Researcher: The target is a bacterial AsnC family transcriptional regulator.

Target sequence: MQRDEIQYRILKILQDHPELSQRELAERLGVSVGSAHYSLRALIDKGWVKAGNFARSENKTRYLYKLTPHGVAEKARLARAFLKRKREEHAAIQAEIAALEEELRQSR

Starting minibinder sequence: MSKEEEDEMFDYMFEFSMLAPEFDELFKDIDFSLMNEEVDKSMVLAGLAYKALKEGDENATPEKFLSKIEDEELREKFKPIFNFLFETYKKLQ

Predicted starting complex, target first:
């Protein structure tokens, strides 16, 4: 999974589910909890995500991971960049399939 | 340990990272790009250490938590992390 894709997916998930734990985020991403933690820290360091305390009891602190206005803008930019890259990959795959089909037809 | 308890430990690690931003630099040599159960377990241990410090456990030491990391190479990578956590937490009080 490419860096801009994982960043986009985190931002998309958190926009809809800012209350997810780091483990729940990791499960949705298909990565280890440590990887999700590290990726989330990177987005916070960039100022795209803000972590806020959400205490449910005096003994426990929960976090909400909310997109900042900058993060919302970056999510849109990443979505466009990701879509462009995926369209290019799809076109390249289609061309390769067509070439292989032609090769096999000629050699049969 | 239950999944909920592990999640809490990762939240503790995240909390400390926000209190001491230089903490994150100590993780640069750890490979987070893989599904690595031993790295996740070691992160949970760091969260438990922070929790013990917050609760005022006078018997908590870096060595008690480091000894639970079975992989010697990973233990060496986590030594500076635990040492920083204990040293810095006391300064922040």
């Amino acid at each position: 999974m490419q860096r801009d894709e994982i960043q986009y997916r985190i931002l998309k998930i958190l926009q809809d589910h800012p209350e997810l734990s780091q483990r729940e985020l990791a499960e949705r991403l298909g990565v280890s909890v440590g990887s999700a933690h590290y990726s989330l820290r990177a987005l916070i360091d960039k100022g795209w995500v803000k972590a806020g305390n959400f205490a449910r009891s005096e003994n426990k602190t929960r976090y909400l991971y909310k997109l900042t206005p900058h993060g919302v803008a970056e999510k849109a930019r990443l979505a466009r960049a990701f879509l462009k890259r995926k369209r290019e990959e799809h076109a390249a795959i289609q061309a390769e399939i067509a070439a292989l089909e032609e090769e096999l037809r000629q050699s049969r | 340990m239950s999944k909920e308890e592990e999640d809490e430990m990762f939240d503790y690690m995240f909390e400390f990272s926000m209190l001491a931003p230089e903490f994150d630099e100590l993780f640069k040599d750890i490979d987070f790009s893989l599904m690595n159960e031993e790295v996740d377990k070691s992160m949970v241990l760091a969260g438990l250490a922070y929790k013990a410090l917050k609760e005022g456990d006078e018997n908590a030491t870096p060595e008690k938590f480091l000894s639970k990391i079975e992989d010697e190479e990973l233990r060496e990578k986590f030594k500076p992390i635990f040492n920083f956590l204990f040293e810095t937490y006391k300064k922040l009080q």

Modeller: Every structure and binding outcome here is computed, and nothing is measured.

Researcher: The first step is E15L/D24L, in the binder's first and second helices. What happens?

Modeller: Predicted binding is weaker than for the starting design, which remains the running best. Both swaps replace an acid with a hydrophobic leucine. Neither design has a reliable placement on the target, so contacts cannot explain the result, and neither swap can be blamed alone.

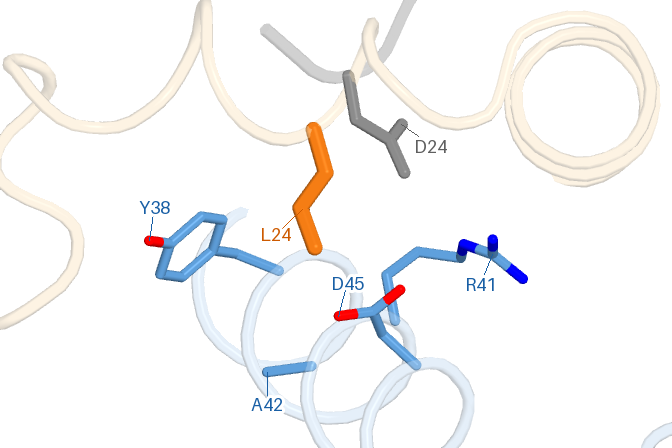
Binder swap D24L, with the old side chain in gray, the new one in orange, and target Y38, R41, A42 and D45 in blue. Throughout, dashed lines are the polar contacts of just the one model drawn; the discussion ignores those that don't recur across predictions.

Researcher: What about F32M, in a loop of the binder?

Modeller: It weakens predicted binding. Methionine is still hydrophobic, but offers a flexible chain in place of a flat ring. The ring's shape may matter, though the binder's position is too uncertain to identify a lost contact.

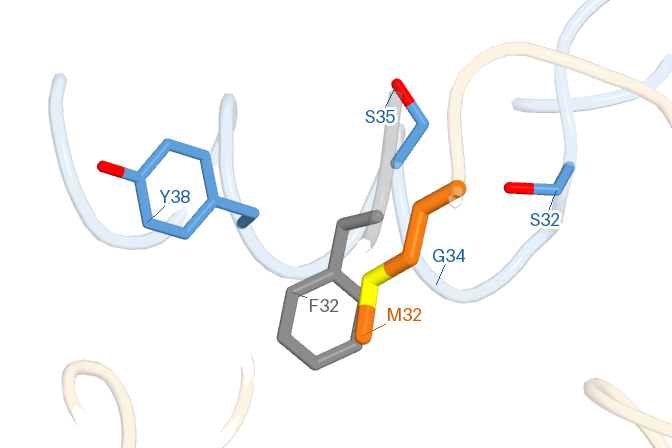
Binder swap F32M with target S32, G34, S35 and Y38.

Researcher: And M13D, in the binder's first helix?

Modeller: Predicted binding comes out weaker. Aspartate is short, charged and less suited to a helix than methionine. It could cost either hydrophobic packing or helix stability, and there is no dependable complex to tell these apart.

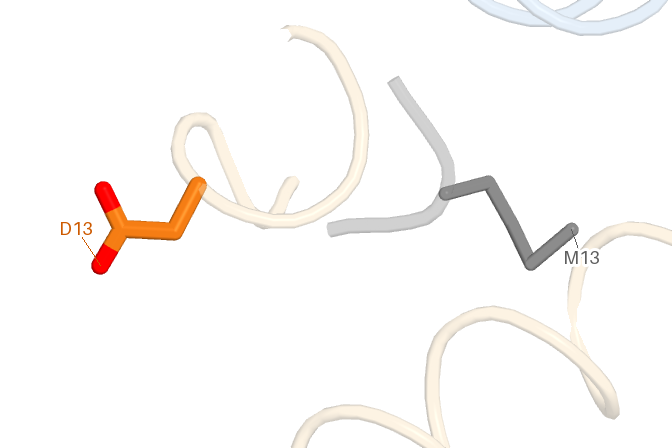
Binder swap M13D, with the old binder laid onto the new pose and no target residue close enough to draw.

Researcher: How does F14Y, at the next binder position, fare?

Modeller: It gives weaker predicted binding than the start. Tyrosine keeps the ring and adds a hydroxyl, which needs room and, if buried, a hydrogen-bond partner. The position may prefer a purely nonpolar side chain, but that inference rests on chemistry alone.

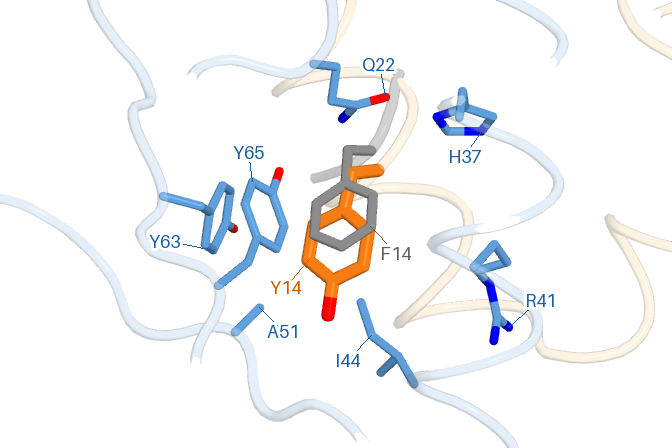
Binder swap F14Y with target Q22, H37, R41, I44, A51, Y63 and Y65.

Researcher: Back in the binder's loop, what does L34H do?

Modeller: Predicted binding weakens, so leucine stays. A branched hydrocarbon becomes a more polar ring, but it is unclear whether either one meets the target in these designs.

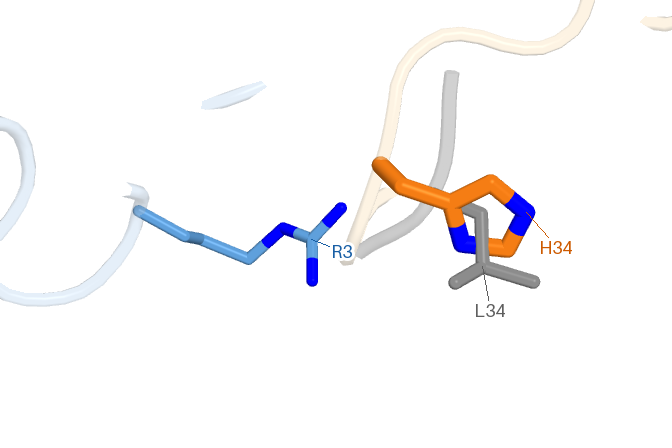
Binder swap L34H with target R3, the old binder overlaid on the new pose.

Researcher: Next is F32Y/M43Y, in the binder's loop and third helix.

Modeller: The pair is predicted to bind more weakly. One swap adds a hydroxyl to an existing ring, and the other replaces a flexible chain with a bulky aromatic. Crowding is conceivable, but the arrangement is unresolved and the two effects cannot be separated.

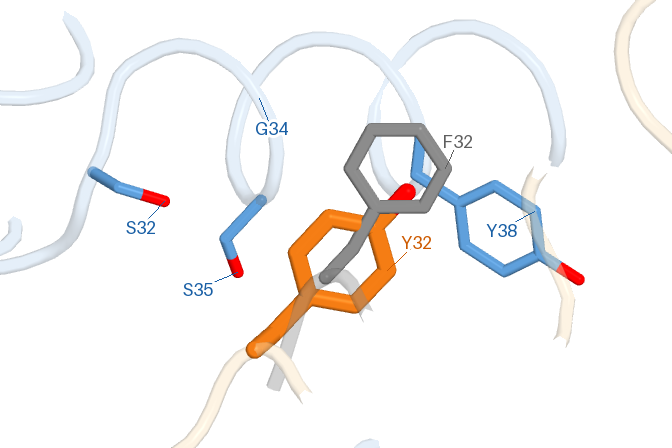
Binder swap F32Y with target S32, G34, S35 and Y38.

Researcher: What comes of E6H, early in the binder's first helix?

Modeller: Weaker predicted binding. Histidine removes a negative charge from a very acidic stretch of the binder. That charge may be useful, although neither model establishes a partner for it.

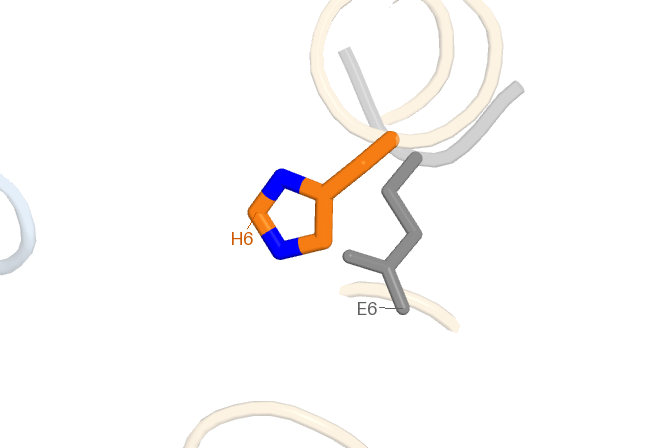
Binder swap E6H, with the old binder overlaid on the new pose and no target residue near enough to show.

Researcher: And histidine further along that helix, with Y12H?

Modeller: Predicted binding is weaker here too, and the start is still the running best. Histidine has a smaller, more polar ring than tyrosine, with less surface for packing. No trustworthy contacts show whether that is the cause.

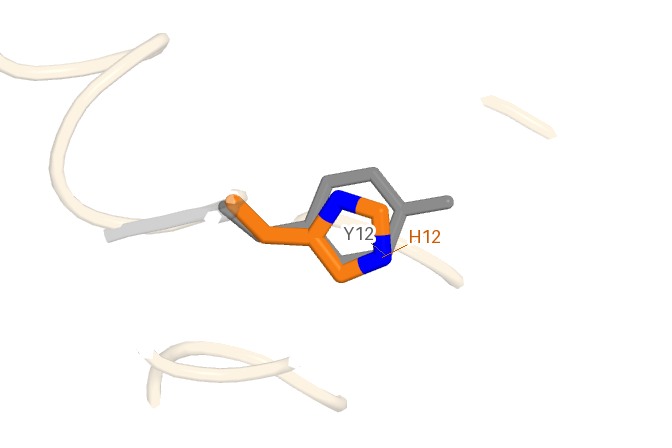
Binder swap Y12H, with the old binder laid onto the new pose and no target residue within drawing range.

Researcher: What does D7L do in the same helix?

Modeller: It makes predicted binding weaker. Leucine generally suits a helix better than aspartate, so helix preference is an unlikely explanation. Losing the acid might matter more, but the uncertain placement leaves that open.

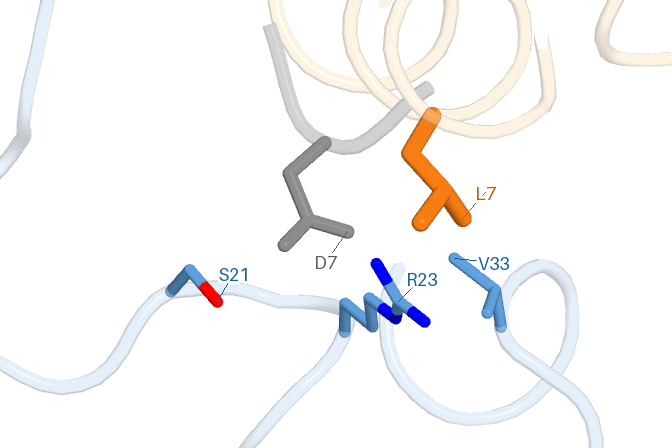
Binder swap D7L with target S21, R23 and V33.

Researcher: How about F10S, one turn further on?

Modeller: The variant has weaker predicted binding. Serine leaves a small polar group where the binder had a large hydrophobic ring. That plausibly costs packing, though I cannot assign the loss to a target residue.

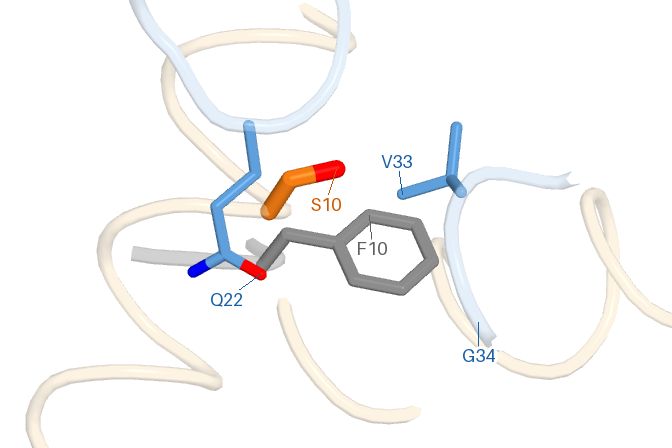
Binder swap F10S with target Q22, V33 and G34.

Researcher: The next step, F10I/F14K, changes two of that helix's phenylalanines. What is the result?

Modeller: Together they weaken predicted binding. Isoleucine stays hydrophobic but branches close to the backbone, while lysine puts a charge on the same helical face. Either could be responsible, and the modelled complex is too doubtful to decide.

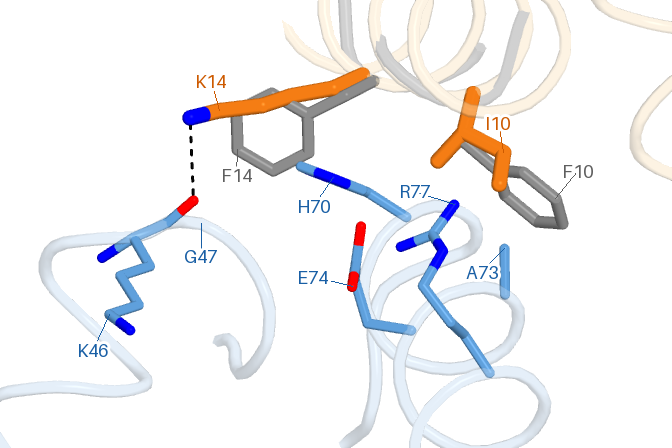
Binder swaps F10I/F14K with target K46, G47, H70, A73, E74 and R77, the old binder overlaid on the new pose.

Researcher: What happens with E6D in the binder?

Modeller: Predicted binding is weaker than with glutamate. Aspartate keeps the charge on a shorter side chain. Since histidine also loses here, glutamate's reach or helix preference may count along with its charge, though these models supply no firm contact.

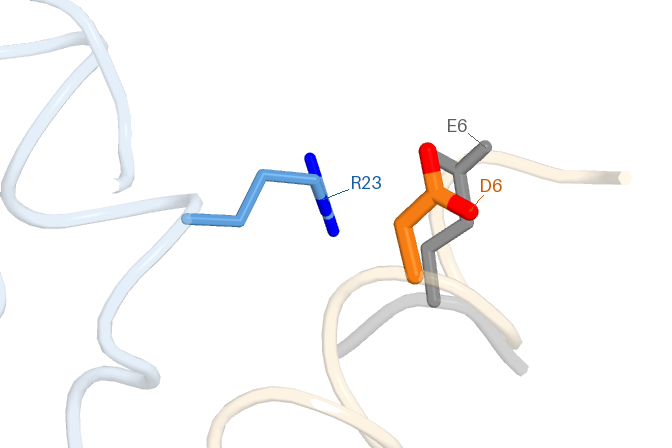
Binder swap E6D with target R23.

Researcher: And D40N, in the binder's third helix?

Modeller: That also leaves predicted binding weaker. Asparagine is about the same size as aspartate, but is neutral and replaces one hydrogen-bond acceptor with a donor. This suggests a role for the carboxylate, without revealing its partner.

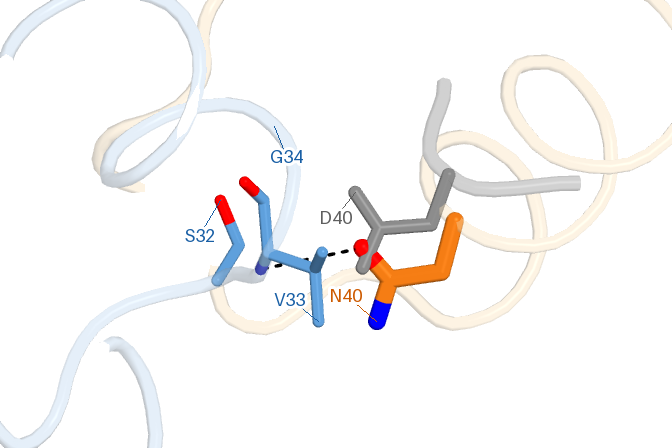
Binder swap D40N with target S32, V33 and G34.

Researcher: What about E15K, a charge reversal in the binder's first helix?

Modeller: The prediction is for weaker binding. Both variants that remove this glutamate rank below the start, so the acid may be preferred. The leucine came with a second swap, however, and neither variant settles convincingly on the target.

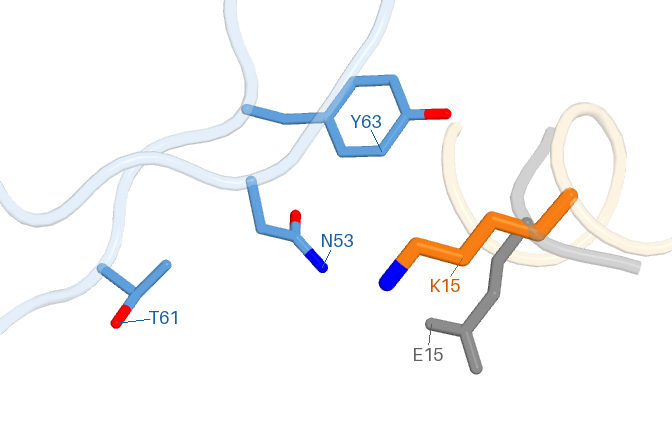
Binder swap E15K with target N53, T61 and Y63.

Researcher: How does S17R, later in that helix, compare?

Modeller: It is predicted to bind more weakly than the start. A small hydroxyl-bearing side chain becomes long and positively charged. Size or charge could be the difficulty, and there are no secure contacts to judge by.

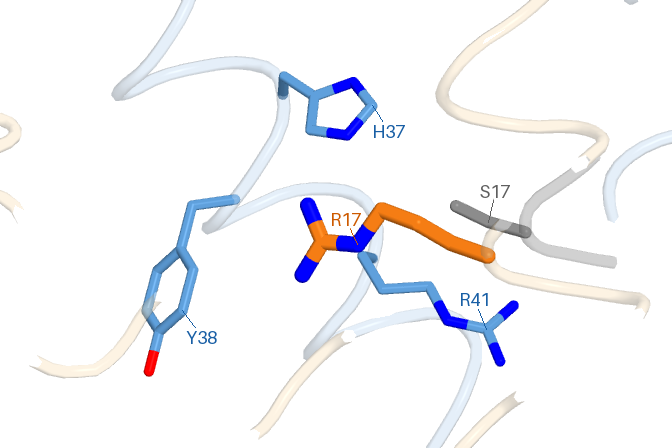
Binder swap S17R with target H37, Y38 and R41.

Researcher: Returning to the binder's third helix, what does D40W give?

Modeller: Weaker predicted binding, so the running best is still unchanged. Tryptophan adds considerable bulk and removes the charge. The much smaller asparagine also loses, which makes the missing carboxylate a possible shared cause, although the interface remains undefined.

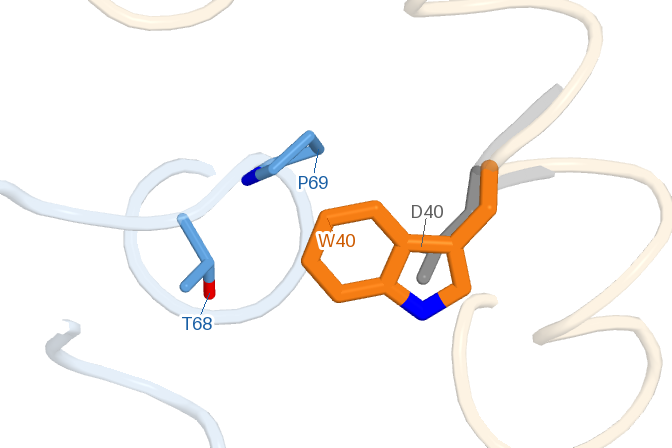
Binder swap D40W with target T68 and P69, the old binder laid onto the new pose.

Researcher: What about M13L, in the binder's first helix?

Modeller: Predicted binding is far stronger, and this becomes the running best. Whereas the methionine version has no reliable placement, binder L13 now rests against target H37.

Leucine is hydrophobic like methionine, but more compact and less flexible, and it sits comfortably in a helix. It may present a better-defined surface to the histidine ring, or help steady the binder's own helix. Either reading fits the loss with aspartate, which is neither hydrophobic nor a good helix former. One contact does not fully explain so large a change, though.

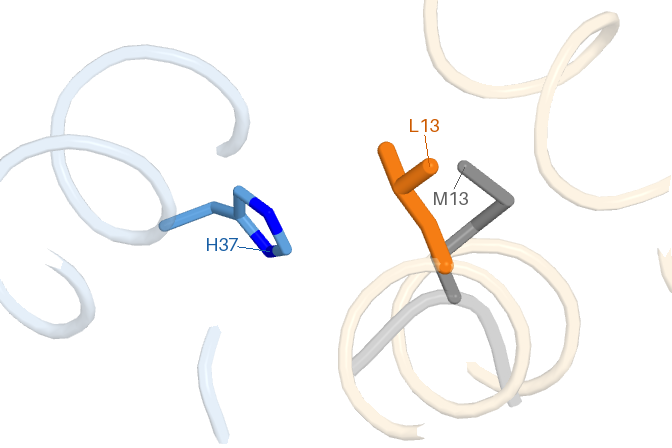
Binder swap M13L with target H37.

Researcher: With M13L carried forward, what does D11Y do in the same helix?

Modeller: It strengthens predicted binding, making D11Y/M13L the running best. Binder D11 forms a hydrogen bond with target Q22. The tyrosine gives that up and lies against target Y63, on a strand. Two contacts also appear elsewhere: binder M18 meets target Y63, and binder F23, in the second helix, meets target R41.

Tyrosine offers a broad surface to another aromatic ring, which aspartate cannot. My inference is that the added packing, particularly around target Y63, outweighs the lost hydrogen bond.

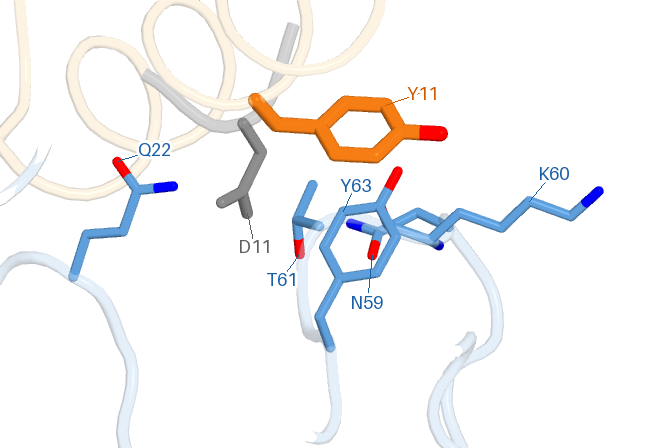
Binder swap D11Y with target Q22, N59, K60, T61 and Y63.

Researcher: On that background, how does F14L/D24H fare, in the binder's first and second helices?

Modeller: Predicted binding is stronger again, and both swaps join the running best. Binder F14 touches target H37, L40, R41, I44, A51, Y63 and Y65. The smaller leucine loses target L40 and A51 but keeps the rest. Meanwhile binder M18 gains contact with target I44 and A51, and binder F10 gains a backbone hydrogen bond to target Q22. Leucine may let the helix settle differently while keeping the position nonpolar, which would fit the losses in the tyrosine and lysine variants.

In the second helix, binder D24 lies against target R41 and forms a salt bridge with it, but also sits near the like charge of target D45. Histidine gives up the bridge, avoids that repulsion and rests against target Y38, R41 and A42. Its ring may suit this partly aromatic, partly polar patch. Removing the acid is no guarantee, since E15L/D24L weakens predicted binding on the starting background. Neither F14L nor D24H appears alone, so the gain belongs to the pair.

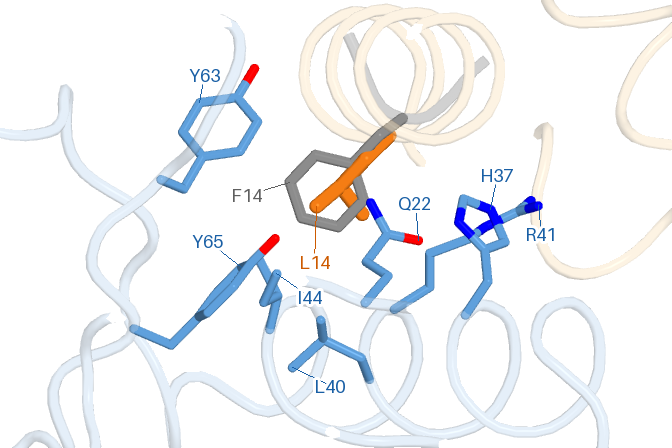
Binder swap F14L with target Q22, H37, L40, R41, I44, Y63 and Y65.

Researcher: Which design ranks best overall?

Modeller: The one carrying D11Y/M13L/F14L/D24H. Its predicted binding is far stronger than the start's, and its interface is modelled with confidence.

Final sequence: MSKEEEDEMFYYLLEFSMLAPEFHELFKDIDFSLMNEEVDKSMVLAGLAYKALKEGDENATPEKFLSKIEDEELREKFKPIFNFLFETYKKLQ

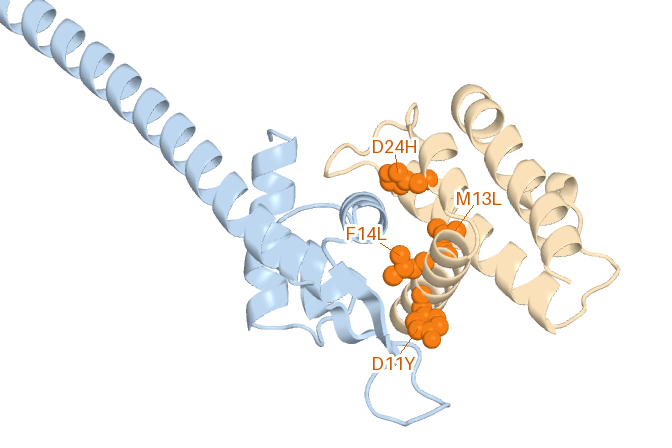
The whole final complex, with the target in pale blue, the binder in pale orange and the side chains that differ from the start as orange spheres.

Researcher: So what does this target want from a binder?

Modeller: The predictions favor a largely hydrophobic helical face laid across the target's helix around H37 and the nearby strands. Leucine at binder position 13, against target H37, has the clearest support from a single swap. Tyrosine is favored at binder position 11, where it finally covers target T61, R62 and Y63. Binder L14 and M18 supply nonpolar packing around target I44 and Y63, while the ring of binder F10 covers target V33, G34 and H37.

Beside that face, the models favor rings along target Y38 and R41, supplied by binder F23, H24, F27 and F32, with the small binder S17 also touching target R41. Acids suit particular sites: binder E6 and D7 form salt bridges with target R23, and binder D40 makes a hydrogen bond to the backbone of target G34, which binder M43 also touches.

The predictions argue against replacing those acids, removing the rings at binder positions 10 and 32, or putting aspartate at 13, tyrosine at 14 or arginine at 17, though those comparisons come from designs with uncertain placement. More tentatively, they favor a neutral ring at binder position 24 over an acid that reaches target R41 at the cost of sitting beside target D45.